# Mutating a minibinder against an ASCH domain-containing protein

The target is an ASCH domain-containing protein from Fibrobacteraceae.

Target sequence: MKTLTLSLKKQWFDKIKSGEKKEEYRENSEYWQRRLYRSMDANDAEFKNFDRLVFTLGYPNAGDKERRLVFKNPRIRIGTGRPEWGAEPGKQYFVITWED

Starting binder: QTFEEFIKLLEKGAVTPDMAESVLQNPEYRKKMLEYIKEYKKSGKKPPAPVKGFFDMFIEAVEDLQ

Every structure and every effect on binding described here is predicted by computation, not measured.

## Step 1: K52->Q

Binder K52, in helix 4, only grazes target N61. What happens when a neutral glutamine replaces it?

Prediction: The modelled interaction gets stronger, and this design becomes the incumbent, the best so far and the base for further mutations. Q52 has no lasting contact with the target, so contacts do not explain the gain. Shedding a positive charge may help against a site rich in lysine and arginine.

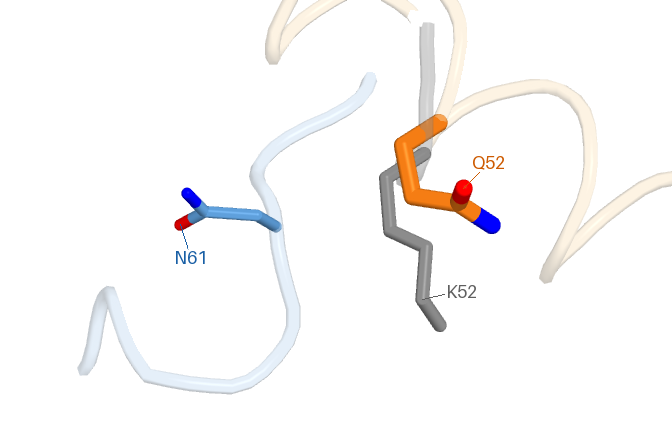
K52->Q beside target N61, with the old side chain gray, the new one orange and the target blue. Only one of the repeated predictions is pictured each time, with dashes for its possible hydrogen bonds; the discussion ignores those that don't recur across predictions.

## Step 2: Q25->A and L65->M

Binder Q25, in helix 2, rests on target Y31. Binder L65, in helix 4, lies against target Y31, R34 and R35, with a backbone hydrogen bond to R34. How do alanine and methionine fare here?

Prediction: The pair is superior by the score, and both mutations join the incumbent. A25 and M65 keep these contacts except the one with target R35. Binder E21 now leans on target Y31, while binder A20 eases off target Y59. The fit around Y31 may improve, but neither mutation can be credited alone.

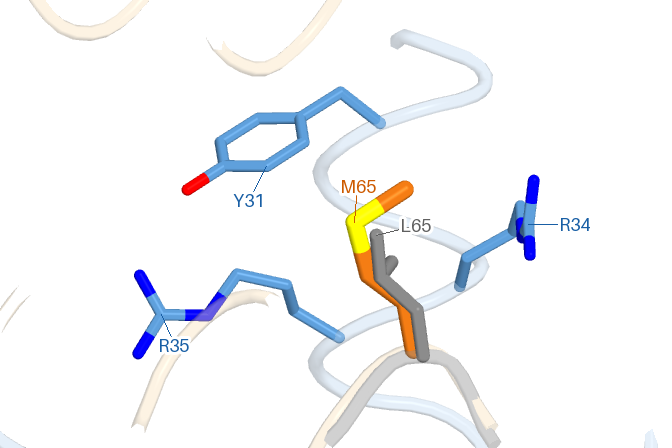
L65->M with target Y31, R34 and R35.

## Step 3: P50->A

Binder P50, in helix 4, just brushes target Y59. Does trading its rigid ring for alanine matter?

Prediction: The modelled interaction is about the same, and the incumbent stays. A50 is equally peripheral, suggesting that the ring contributes little, although binder E60 loses its packing with target T5 and its salt bridge to target R35.

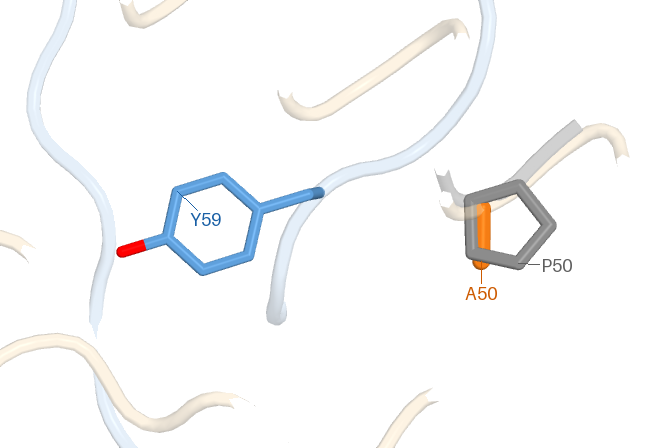
P50->A near target Y59.

## Step 4: P17->I and E21->I

In helix 2, binder P17 sits against target S7, L8 and K9. Binder E21 touches target Y31 and W32 and hydrogen-bonds to W32. What if both become isoleucine?

Prediction: The pair is predicted to destabilize the complex greatly and is dropped. I17 keeps proline's neighbours and adds target Y59, but I21 retains only Y31. The salt bridge from binder D18 to target K9 disappears, as does the packing of binder M57 and E60 against target T5. Isoleucine's side chain cannot hydrogen-bond to W32, a plausible cost, though either mutation could be responsible.

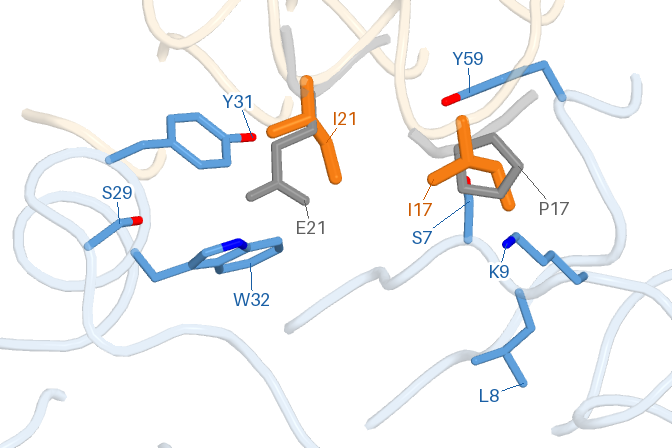
P17->I and E21->I with target S7, L8, K9, Y31, W32 and Y59.

## Step 5: A49->P and M57->R

In helix 4, binder A49 touches target N61, and binder M57 nestles among target T5, S7, T56 and Y59. What do proline and arginine do here?

Prediction: The modelled interaction gets weaker, so neither is kept. P49 only skims target Y59 and N61. R57 retains just Y59 and brings its positive charge near target R68, while binder E60 loses contacts with target T5 and R35. Charge repulsion is a likely cause, but this step does not isolate it.

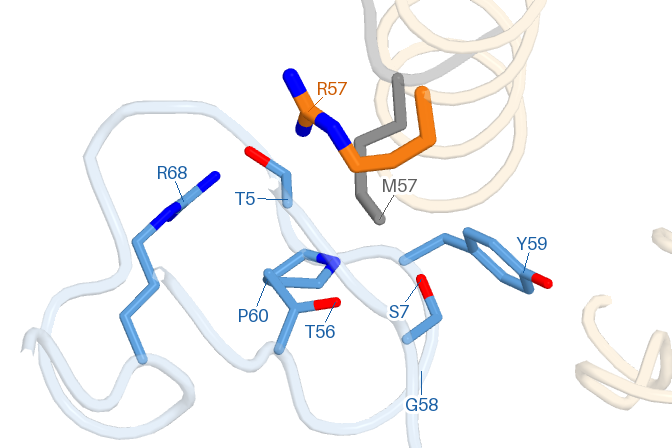
M57->R with target T5, S7, T56, Y59 and R68.

## Step 6: M57->Q and M65->E

Binder M57 contacts target T5, S7, T56 and Y59, while binder M65 lies on target Y31 and R34. What follows when glutamine and glutamate replace these methionines?

Prediction: This design is far inferior by the score, and the incumbent stands. Q57 touches target T5 and Y59 and hydrogen-bonds to T56. E65 forms a salt bridge with target R34 but gives up Y31 and the backbone hydrogen bond to R34. The charge pair may be poor compensation for nonpolar contact with the ring, although the two mutations are not separated here.

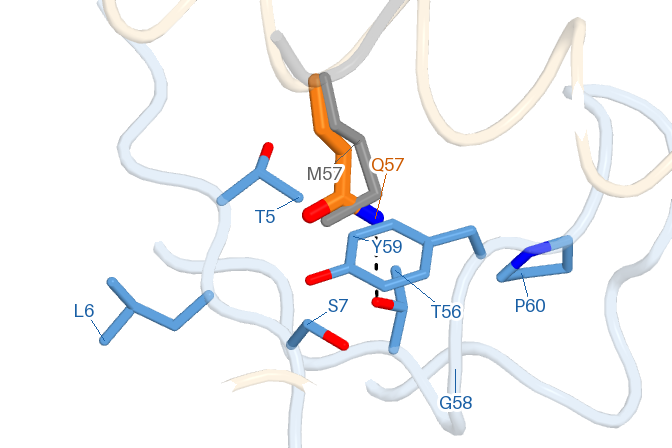
M57->Q with target T5, S7, T56 and Y59.

## Step 7: A20->K

Binder A20, in helix 2, makes only glancing contact with target Y59. What is the effect of a long, charged lysine?

Prediction: Lysine is predicted to destabilize the complex, so A20 remains. K20 hydrogen-bonds to target S7 and lies against Y59, which also gains backbone hydrogen bonds with binder V15 and T16. However, binder E60 loses its salt bridge to target R35. Bringing a positive charge into this basic site may cost more than the new bonds return.

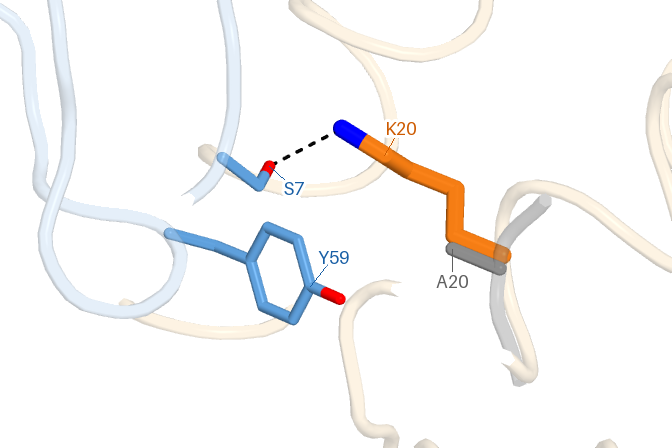
A20->K with target S7 and Y59.

## Step 8: F54->R and D64->N

In helix 4, binder F54 rests on target Y59. Binder D64 forms salt bridges with target K2 and R35 and a backbone hydrogen bond with K48. How do arginine and asparagine compare?

Prediction: The modelled interaction gets much weaker, and both are discarded. R54 still meets Y59, but N64 keeps only the K48 bond. The binder gains contacts with target R34 and N61, while its P17 and D18 lose contacts with target S7, L8 and K9. Both mutations make the binder more positive, which probably suits this surface poorly; their separate shares are unknown.

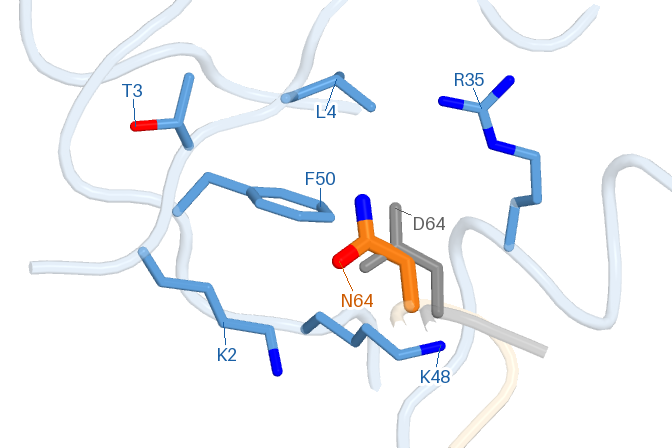
D64->N with target K2, R35 and K48.

## Step 9: M65->T

Binder M65 lies along target Y31 and R34. What changes with a short, polar threonine?

Prediction: Threonine is inferior by the score, and M65 stays. T65 keeps both neighbours and adds target R35, and binder G53 gains a backbone hydrogen bond to target N61. Yet binder M57 and E60 lose contacts with target T5. A larger nonpolar side chain may seat helix 4 better.

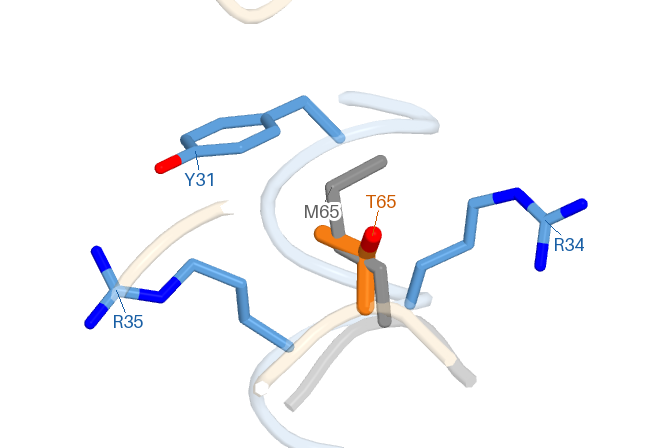
M65->T with target Y31, R34 and R35.

## Step 10: A25->K and M65->I

Binder A25 and M65 both touch target Y31, and M65 also meets target R34. What do lysine and isoleucine bring?

Prediction: The design is roughly level by the score, leaving the incumbent in place. K25 keeps Y31 and forms a salt bridge with target E27; I65 keeps methionine's contacts and adds target R35. Isoleucine plausibly fills the same nonpolar role, though opposing effects of the two mutations could cancel.

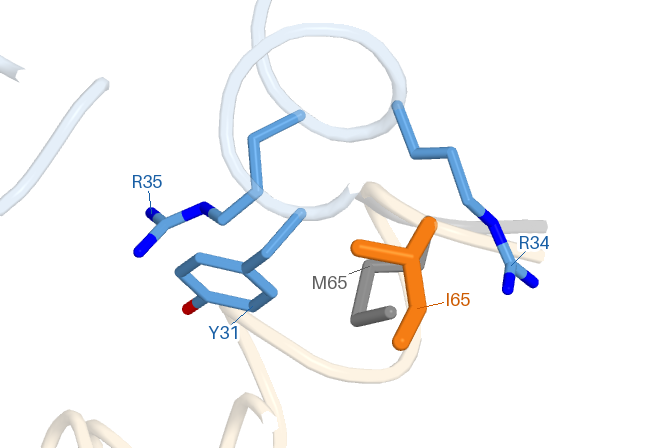
M65->I with target Y31, R34 and R35.

## Step 11: D64->E

Binder D64 pairs its negative charge with target K2 and R35. Does a longer acid make a difference?

Prediction: The predicted stability hardly moves, and D64 is retained. E64 holds the R35 salt bridge and the backbone hydrogen bond to target K48, but loses K2. Binder E60 also sheds contacts with target T5 and R35. An acid near R35 may matter more than its exact reach.

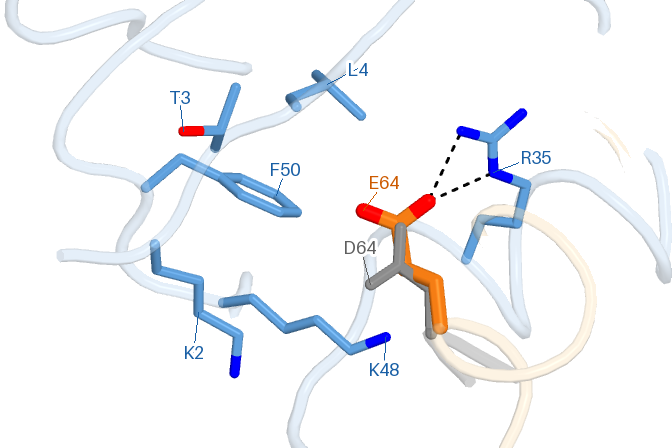
D64->E with target K2, R35 and K48.

## Step 12: M57->Q

Binder M57 sits among target T5, S7, T56 and Y59. What does glutamine do when binder M65 is left alone?

Prediction: This mutation is predicted to stabilize the complex, and Q57 enters the incumbent. It stays against target T5 and Y59, leaves S7 and hydrogen-bonds to T56. A neutral amide of similar length to methionine probably suits this hydroxyl-rich patch. The result also points to M65->E as the source of the loss in step 6.

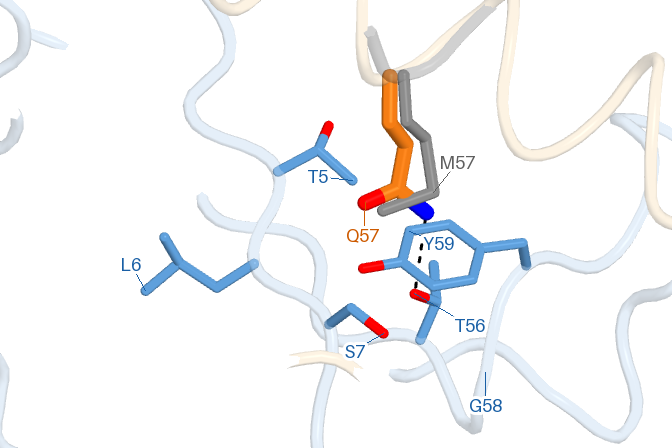
M57->Q among target T5, S7, T56 and Y59.

## Step 13: S22->A

Binder S22, in helix 2, has no persistent partner on the target. Does alanine, which generally favors helices, change anything?

Prediction: The modelled interaction is essentially unchanged, so S22 stays. A22 also finds no partner, which likely explains the indifference.

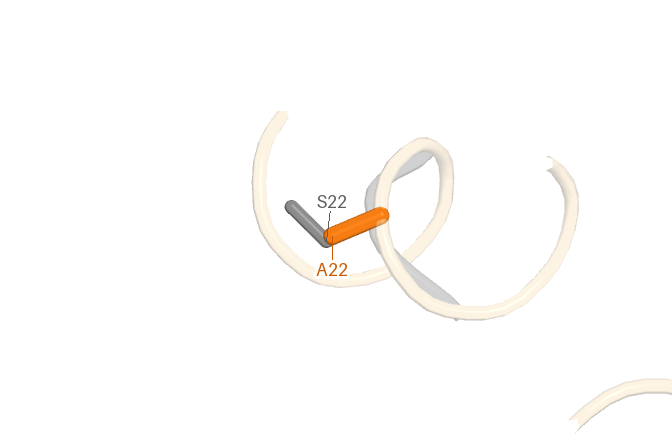
S22->A, with no target residue close enough to draw.

## Step 14: P17->F

Binder P17 fits against target S7 and L8. How does an aromatic ring fare in its place?

Prediction: The modelled interaction gets weaker, and proline is kept. F17 touches target S7, L8 and K9, and binder Q57 settles against target T56. But binder E21 loses target Y31 and W32, including its hydrogen bond. Extra bulk may displace helix 2, which would also fit step 4.

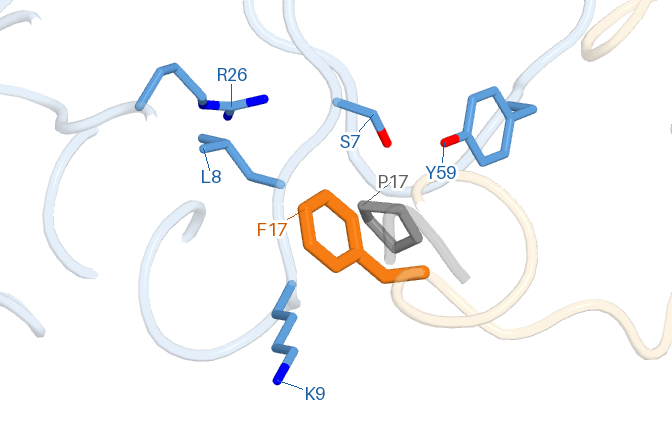
P17->F with target S7, L8, K9, R26 and Y59.

## Step 15: A25->W

In the incumbent, binder A25 only lightly touches target Y31. What happens with a much larger tryptophan?

Prediction: The design is inferior by the score and is set aside. W25 lies against target E30 and Y31, so the contacts do not explain the loss. Its rigid ring may be harder to accommodate than the flexible lysine of step 10.

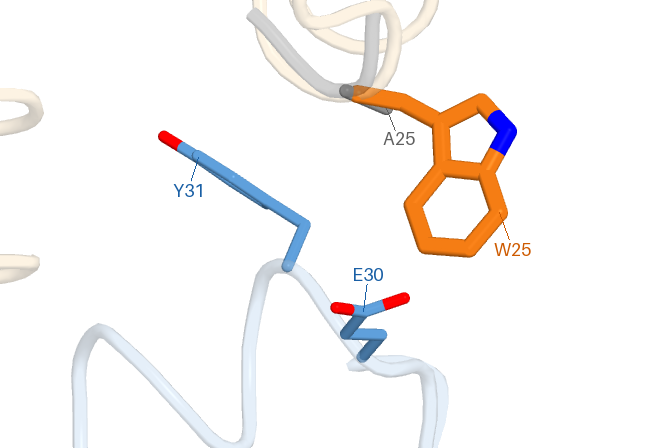
A25->W with target E30 and Y31.

## Step 16: A49->P

Binder A49 rests against target N61. What does proline do on its own?

Prediction: The two designs are about even by the score, and the incumbent holds. P49 keeps the N61 contact, and binder A25 sits closer to target Y31. This suggests that M57->R caused the loss in step 5, although proline is tested here alongside Q57.

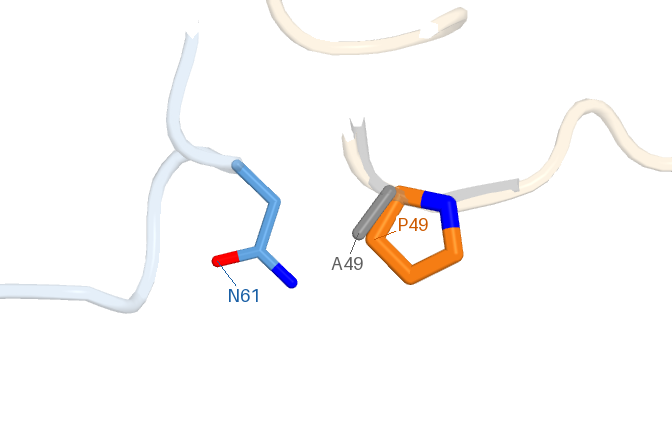
A49->P beside target N61.

## The design with Q25->A, K52->Q, M57->Q and L65->M

The design from step 12 is the best overall. It is far superior to the start by the score, and its interface is predicted with confidence.

Final binder: QTFEEFIKLLEKGAVTPDMAESVLANPEYRKKMLEYIKEYKKSGKKPPAPVQGFFDQFIEAVEDMQ

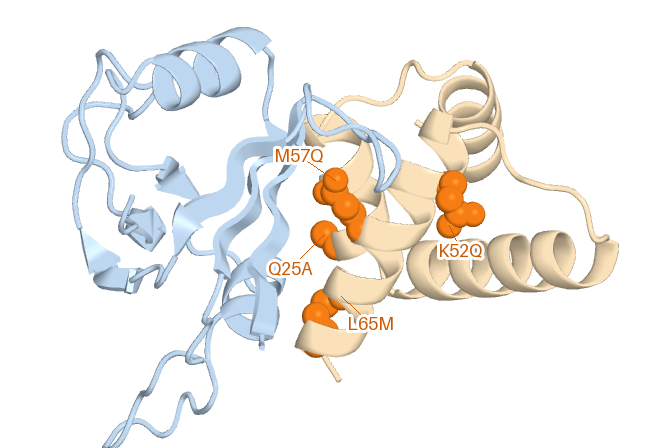
The final complex, with the target pale blue, the binder pale orange and side chains that differ from the start as orange spheres.

## What this target wants from a binder

The predictions favor acids facing the target's basic residues: binder D18 at target K9, and binder E60 and D64 at target R35. E60 also hydrogen-bonds to target T5, and glutamate serves about as well as aspartate at binder position 64.

On helix 4, they favor neutral, polar Q57 against target T5, T56 and Y59, and a sizeable nonpolar residue at position 65 against target Y31 and R34. On helix 2, they favor compact P17 beside target S7 and L8, with binder E21 hydrogen-bonding to target W32. Binder V15, A20 and F54 cover target Y59, and binder L24 covers target Y31, though of these only A20 is tested alone.

The predictions argue against positive charge at binder positions 20, 52 and probably 57, large aromatics at 17 and 25, threonine or glutamate at 65, and F54->R combined with D64->N. A new contact is no guarantee of a predicted gain, especially when contacts elsewhere come apart.